A walk along the interface between an antibody Fv and a bacterial regulator

The target was a helix-turn-helix transcriptional regulator from Lactobacillaceae, and the sequence may cover only one of its domains.

Target, numbered from its first residue: MSLKEIRKQRGITQLNLVDMLYEDKYIISATVISNFEHGKSIEIDTINRIAKVLNVPVEELYTDEIRASNSK

Starting antibody Fv, with each chain numbered straight through as shown: VH: EVQLVESGGGLVQPGGSLRLSCAASGFTLNNYRIHWVRQAPGKGLEWVASIYPIRGSTSYADSVKGRFTISADTSKNTAYLQMNSLRAEDTAVYYCARENLVEIGGGVVYLFEYWGQGTLVTVSS VL: DIQMTQSPSSLSASVGDRVTITCRASQSVIGDNLAWYQQKPGKAPKLLIYSASILQSGVPSRFSGSRSGTDFTLTISSLQPEDFATYYCQQFHFTLSATFGQGTKVELK

The two are predicted to dock like this:
Amino acid sequence: MSLKEIRKQRGITQLNLVDMLYEDKYIISATVISNFEHGKSIEIDTINRIAKVLNVPVEELYTDEIRASNSK
Amino acid sequence: EVQLVESGGGLVQPGGSLRLSCAASGFTLNNYRIHWVRQAPGKGLEWVASIYPIRGSTSYADSVKGRFTISADTSKNTAYLQMNSLRAEDTAVYYCARENLVEIGGGVVYLFEYWGQGTLVTVSS
Amino acid sequence: DIQMTQSPSSLSASVGDRVTITCRASQSVIGDNLAWYQQKPGKAPKLLIYSASILQSGVPSRFSGSRSGTDFTLTISSLQPEDFATYYCQQFHFTLSATFGQGTKVELK
Repeated sequence: MSLKEIRKQRGITQLNLVDMLYEDKYIISATVISNFEHGKSIEIDTINRIAKVLNVPVEELYTDEIRASNSK
Repeated sequence: EVQLVESGGGLVQPGGSLRLSCAASGFTLNNYRIHWVRQAPGKGLEWVASIYPIRGSTSYADSVKGRFTISADTSKNTAYLQMNSLRAEDTAVYYCARENLVEIGGGVVYLFEYWGQGTLVTVSS
Repeated sequence: DIQMTQSPSSLSASVGDRVTITCRASQSVIGDNLAWYQQKPGKAPKLLIYSASILQSGVPSRFSGSRSGTDFTLTISSLQPEDFATYYCQQFHFTLSATFGQGTKVELK
């Protein structure tokens, strides 16, 4: 699965996810989430924080293509 | 269309209890913070409590802590305010409001764009 | 505790007047996370301005907001008959709570 698929399955918009992070005092823009979902690099701390608020392993946030590439 | 409809107001004696409802439509309540704001007759607005259902987070004004409990039933898309040990100073119109988040210049700001029309609670002997 | 003090508490004005309402925070607030609301008797508050200076969609351009330090200002450049109401400033205190000013009633002279 990917971050985008997890979000959509839970009915969470990108801005809803920003709001969840803000409650944990972690402030990012929706552009950061959009960039990650479009395959761009973001800070590792941000990836870990997203995984934490969604209660999923970090590897679940990446697309299957990126996961397969990294396992090699 | 986003709408909020309060209900459950009425006349109650001091020390009594009342439960207010905030029925939401046009959005998924679970994903937004819902606030209760009250206004005593002829007075200003006073923030009372908030809930963020997806996180289970709640917050209360000092004036109501220990007496009021905010909750949500996401299956009914409805938030509640349980008011116990009511006092005369709790007499007010109670509004529910949805907190909106807007992204500006790489930061975030919050606002109350959507309000219900209010429900009157009167605490009197 | 952050408190929002509005001034004046009430004012009398004529149609066409420039009206200025000030809201002062008791200490520094984070960013420009302050909103202005208009309320008419028997109605819920209506959002006018957010982020101290940004006009909500559908609000007439005669309304404006500004900030100088801990002072926030709502200005009505030319008062109209529908603008006689009570105005509130409101600040969000990090995600879960909010604080309102005590309000400013604008009355017809």

Structures and outcomes alike were computed, not measured: each effect reported here rests on how a structure prediction model rated the interface.

Trial 1 took the starting design as the template and made one mutation, heavy-chain serine 57 to aspartate. It ranked worse, so the template stayed. Ser57 sits in the second heavy-chain CDR loop, where it had hydrogen-bonded to target Glu23. The model could not place Asp57 with confidence. A likely reason is charge: aspartate and Glu23 are both negative and should repel each other.

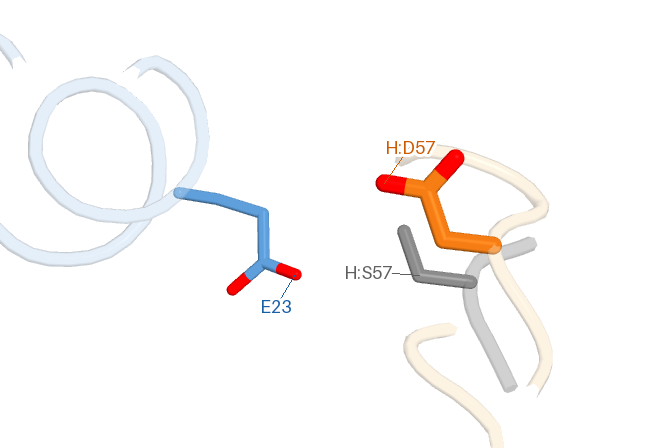
Heavy-chain serine 57 to aspartate near target Glu23, with the old side chain in gray, the new one in orange and the target residue in blue. Dashes in these pictures mark polar contacts in a single prediction; the discussion ignores those that don't recur across predictions.

Trial 2 returned to the same template and changed heavy-chain leucine 101 to methionine. Predicted affinity held level, and the template was kept. Leu101, in the third heavy-chain CDR loop, had packed against target Leu15 and Asp19. Met101 kept both contacts and added target Val18. Both side chains are nonpolar and similar in size, which probably explains why the swap mattered so little.

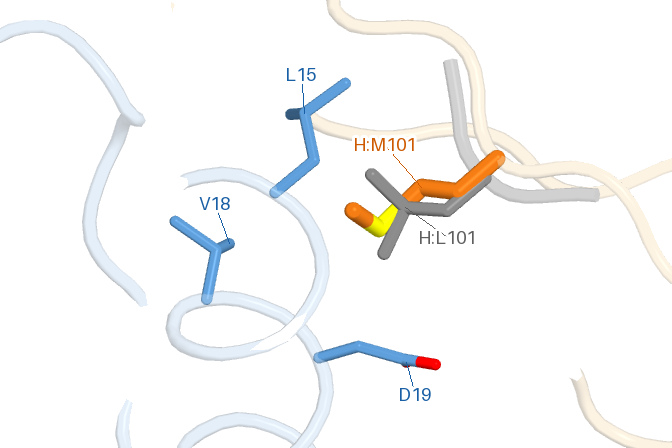
Heavy-chain leucine 101 to methionine, with target Leu15, Val18 and Asp19.

Trial 3 changed heavy-chain glycine 106 to threonine, in the same third loop. It ranked about level with the template, which again stayed in place. Gly106 had only grazed target Ser29, and Thr106 did little more, brushing Ile28 as well as Ser29. With such slight contact before and after, a small effect is what one might expect.

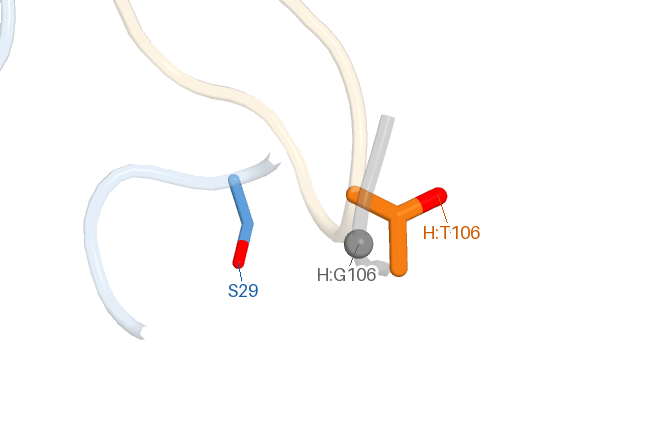
Heavy-chain glycine 106 to threonine, with target Ser29.

Trial 4 moved to the first heavy-chain CDR loop and mutated arginine 33 to serine. Predicted affinity fell, and the mutation was dropped. Arg33 had formed a salt bridge with target Asp19 and a hydrogen bond to that residue's backbone. Ser33 had no reliable placement. Serine is short and uncharged, so it could not replace the salt bridge, and that loss probably accounts for the drop.

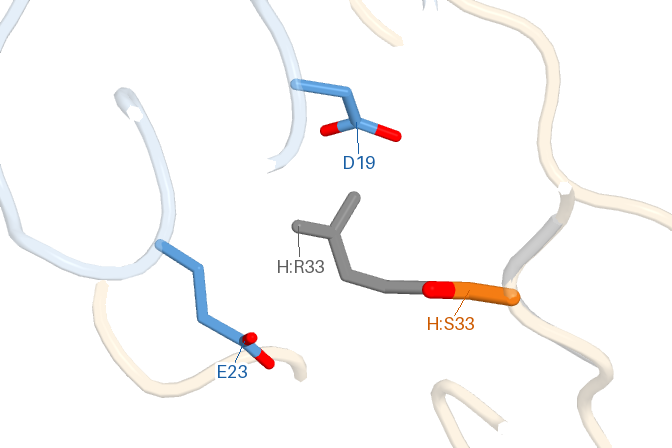
Heavy-chain arginine 33 to serine, with the variant laid onto the earlier design's pose beside target Asp19 and Glu23.

Trial 5 went back to heavy-chain serine 57, this time changing it to arginine. The result was a tie with the template, which did not change. The hydrogen bond to target Glu23 gave way to a salt bridge and packing against that same residue. Perhaps the new contacts simply stood in for the old one. At any rate, a positive charge was tolerated at a position where a negative one had ranked worse.

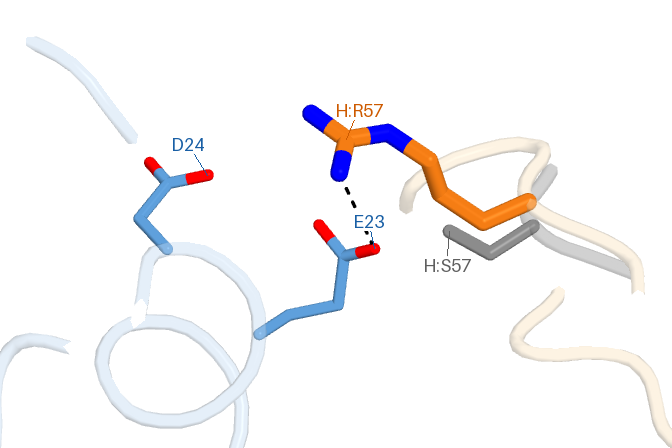
Heavy-chain serine 57 to arginine, with target Glu23 and Asp24.

Trial 6 changed heavy-chain asparagine 31 to glutamine, in the first loop. It ranked better and became the new template. The direct contacts did not change: the side chain at 31 still hydrogen-bonded to the backbone of target Gly11, and the binder's own backbone still hydrogen-bonded to target Asn16. Elsewhere, heavy-chain Ile54 gained packing on Asn16, while Arg55 lost its packing on Glu23 and Val108 lost its packing on Tyr22. These mixed shifts do not explain the gain. Glutamine is the longer of two otherwise similar amides, and the model favored it.

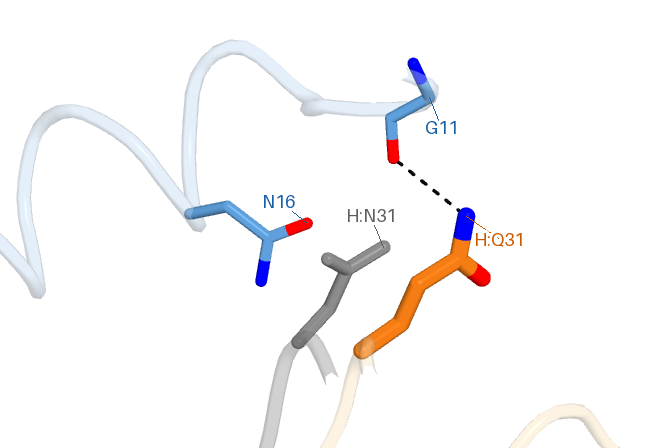
Heavy-chain asparagine 31 to glutamine, with target Gly11 and Asn16.

Trial 7, now on the Gln31 template, mutated heavy-chain arginine 33 to asparagine. Predicted affinity fell sharply, and the template stood. In this template Arg33 formed salt bridges with both target Asp19 and target Glu23. Asn33 could not be placed with confidence. Asparagine is polar but carries no charge, so the likely cost was the loss of a positive partner for two acids.

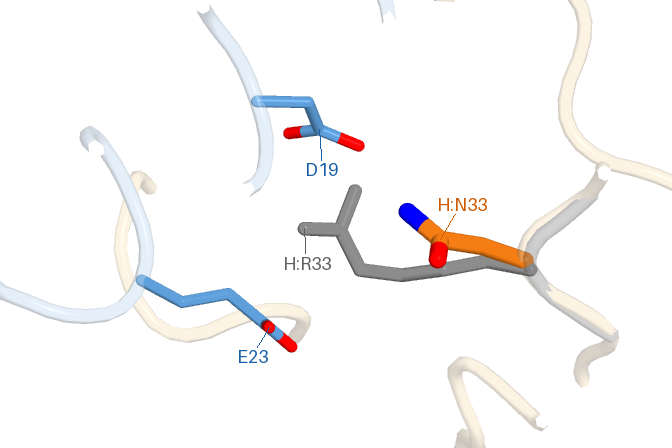
Heavy-chain arginine 33 to asparagine, with the variant laid onto the earlier design's pose beside target Asp19 and Glu23.

Trial 8 changed heavy-chain valine 108 to proline, in the third loop. This ranked better, and Pro108 was carried forward. Val108 had made only slight contact with target Val18. Pro108 packed against Val18, Tyr22 and Ile27. The wider contact with largely nonpolar side chains is a plausible source of the gain.

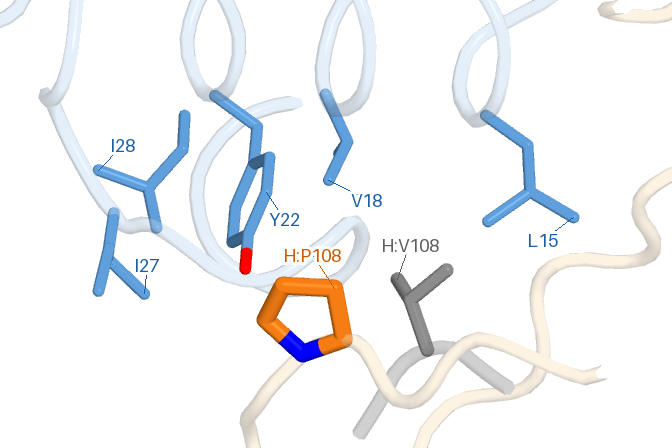
Heavy-chain valine 108 to proline, with target Leu15, Val18, Tyr22, Ile27 and Ile28.

Trial 9 combined two mutations, heavy-chain arginine 33 to asparagine and heavy-chain tyrosine 110 to methionine. The pair ranked far worse, and neither was kept. Arg33 had bridged target Asp19 and Glu23, while Tyr110 had hydrogen-bonded to Asp19 and packed on Asp19 and Tyr22. Neither replacement had a dependable position. Losing the charge at 33 had already gone with a large drop in trial 7, so it may account for much of this one. What Met110 added cannot be separated out.

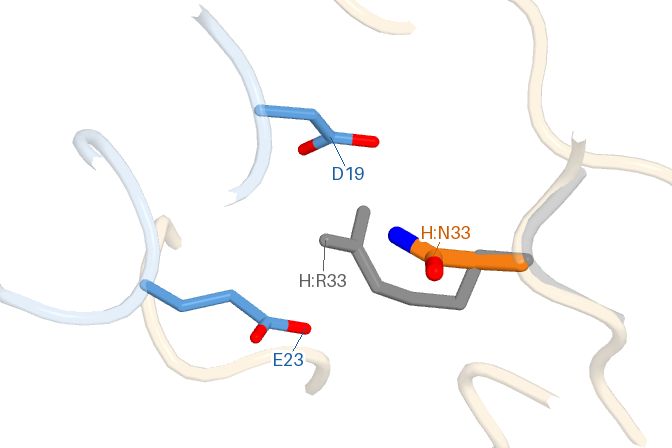
Heavy-chain arginine 33 to asparagine, with the variant laid onto the earlier design's pose beside target Asp19 and Glu23.

Trial 10 changed heavy-chain asparagine 30 to phenylalanine, in the first loop. Predicted affinity rose, and Phe30 joined the template. Asn30 had made no steady contact with the target. Phe30 reached it only lightly, at Arg10, Gly11 and Ile12, while Pro108 lost its packing on Ile27. A large aromatic ring may suit this edge better than a small polar group, but such light contacts are thin evidence for why.

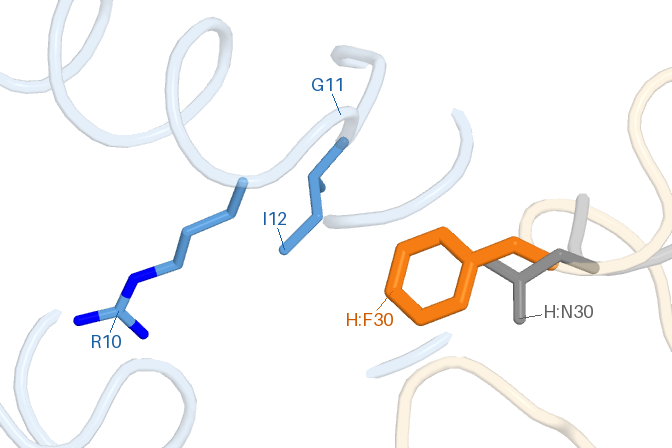
Heavy-chain asparagine 30 to phenylalanine, with target Arg10, Gly11 and Ile12.

Trial 11 made a subtle swap in the second loop, heavy-chain isoleucine 54 to leucine. It ranked worse, so Ile54 remained. Ile54 had packed on target Ile12, Asn16 and Met20. Leu54 kept Asn16 and Met20 but lost Ile12. The two side chains are equally greasy and differ only in shape, so the missing nonpolar contact is the likeliest reason.

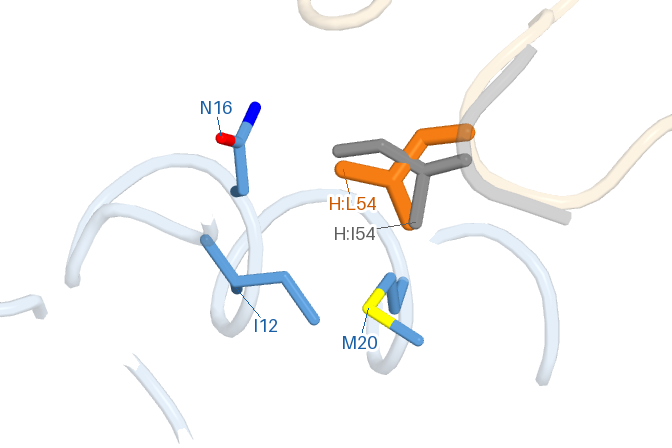
Heavy-chain isoleucine 54 to leucine, with target Ile12, Asn16 and Met20.

Trial 12 repeated heavy-chain serine 57 to aspartate, on a template that now carried Gln31, Pro108 and Phe30. Once more it ranked worse and was set aside. Ser57 had still been hydrogen-bonded to target Glu23. This time the model did place Asp57, and put it close to Glu23. Two negative charges side by side fit the repulsion suspected in trial 1.

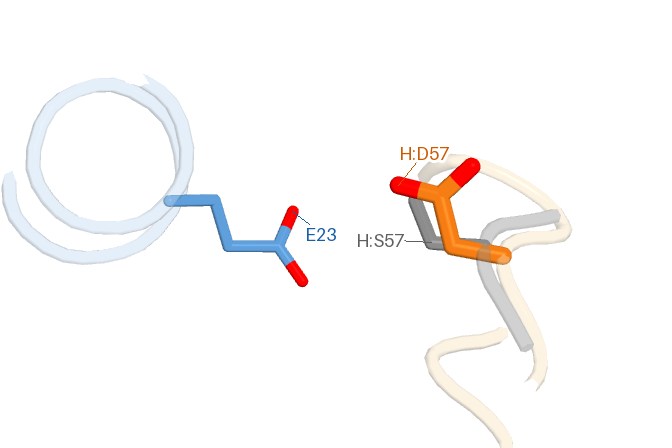
Heavy-chain serine 57 to aspartate, with target Glu23.

Trial 13 turned to the light chain and changed phenylalanine 94 to isoleucine, in its third CDR loop. The ranking barely moved, and the template kept Phe94. The phenylalanine had packed on target Tyr22, Lys25 and Ile27; Ile94 held the first two and lost Ile27. Either nonpolar side chain seems able to serve here, so an aromatic ring is probably not essential.

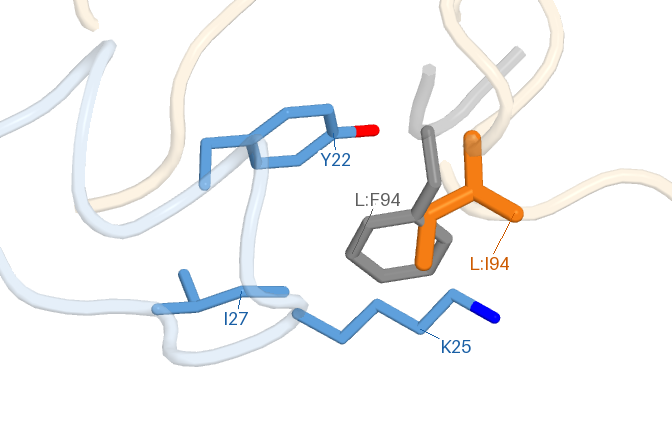
Light-chain phenylalanine 94 to isoleucine, with target Tyr22, Lys25 and Ile27.

Trial 14 paired heavy-chain tyrosine 52 to phenylalanine with heavy-chain tyrosine 110 to glycine. Predicted affinity fell, and both were dropped. Tyr52 had hydrogen-bonded to target Asp19 and to the backbone of Asn16; Phe52 kept the packing on Asp19, Met20 and Glu23 but not those bonds. Gly110 lost all steady contact. The whole pose also shifted, and heavy-chain Glu103 lost its hydrogen bond to the backbone of target Ala30. Glycine has no side chain to replace what Tyr110 did, which probably hurt, but the trial cannot divide the blame.

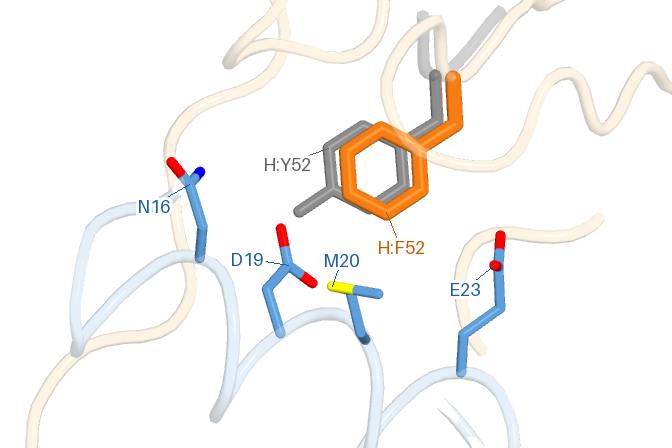
Heavy-chain tyrosine 52 to phenylalanine, with target Asn16, Asp19, Met20 and Glu23.

Trial 15 made two neighboring mutations in the second loop, heavy-chain tyrosine 52 to leucine and heavy-chain isoleucine 54 to leucine. Together they ranked better and became the template. On paper this is surprising. Leu52 gave up both of Tyr52's hydrogen bonds and only skimmed target Asp19, Met20 and Glu23, while Leu54 again lost Ile12. Since Leu54 alone had ranked worse in trial 11, the gain seems to need Leu52, either by itself or in partnership. The contacts do not show why.

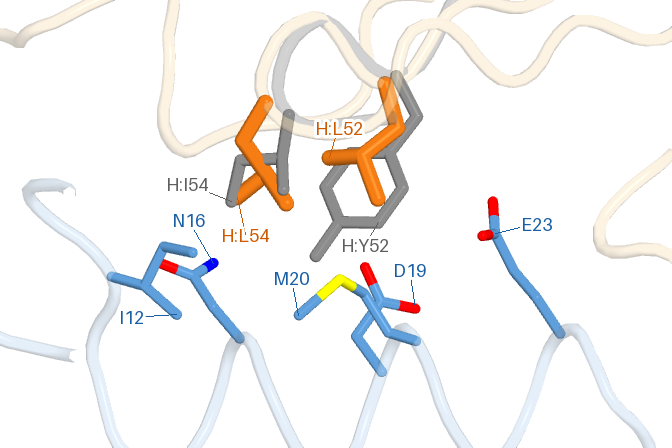
Heavy-chain tyrosine 52 to leucine and isoleucine 54 to leucine, with target Ile12, Asn16, Asp19, Met20 and Glu23.

Trial 16 combined heavy-chain arginine 55 to tryptophan with heavy-chain proline 108 to isoleucine. The pair ranked far worse, and the template held. Arg55 had formed salt bridges with target Glu23 and Asp24, packed on Met20 and hydrogen-bonded to its backbone. Pro108 had packed on Val18 and Tyr22. Neither new side chain was placed with confidence. Tryptophan has no charge to offer the two acids, a likely part of the loss, though the share due to Ile108 is unknown.

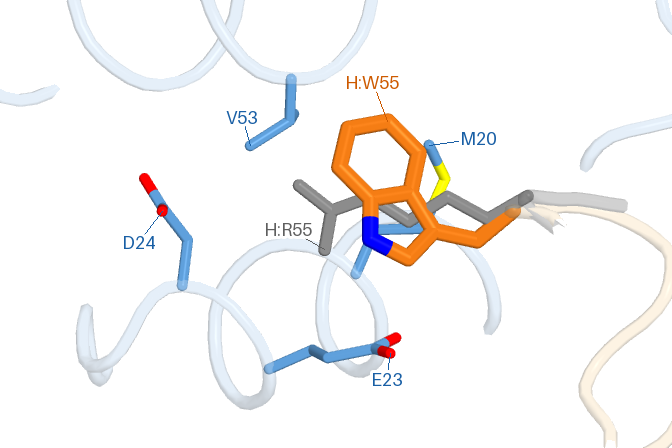
Heavy-chain arginine 55 to tryptophan, with target Met20, Glu23, Asp24 and Val53.

The best design was therefore the template from trial 15, carrying heavy-chain Phe30, Gln31, Leu52, Leu54 and Pro108. It ranked far better than the starting design.

Best design, heavy and light chains: VH: EVQLVESGGGLVQPGGSLRLSCAASGFTLFQYRIHWVRQAPGKGLEWVASILPLRGSTSYADSVKGRFTISADTSKNTAYLQMNSLRAEDTAVYYCARENLVEIGGGPVYLFEYWGQGTLVTVSS VL: DIQMTQSPSSLSASVGDRVTITCRASQSVIGDNLAWYQQKPGKAPKLLIYSASILQSGVPSRFSGSRSGTDFTLTISSLQPEDFATYYCQQFHFTLSATFGQGTKVELK

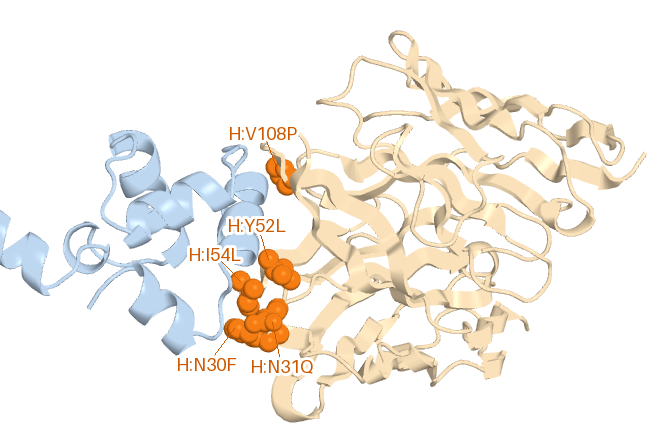
The whole final complex, with the target in pale blue, the binder in pale orange and the side chains that differ from the start as orange spheres.

So what does this target seem to want? Above all, positive charge facing its acidic patch of Asp19, Glu23 and Asp24. The predictions favor arginine at heavy-chain 33, where serine and asparagine both ranked lower. Arg55 looks valuable for the same reason, though its only replacement was tested alongside another mutation. At heavy-chain 57, serine or arginine is favored, and aspartate, facing Glu23, is best avoided.

Next, it wants nonpolar side chains around that patch. Proline is favored over valine at heavy-chain 108, against Val18 and Tyr22. Leucine or methionine serves at heavy-chain 101, and phenylalanine or isoleucine at light-chain 94. Heavy-chain 52 and 54 are best read together: the leucine pair ranked well, but Leu54 beside Tyr52 did not.

In the first loop, the predictions favor phenylalanine at 30 and glutamine at 31, for reasons the contacts leave open. Tyr110 is worth keeping for its contacts with Asp19 and Tyr22, with the caution that it was only ever changed in company.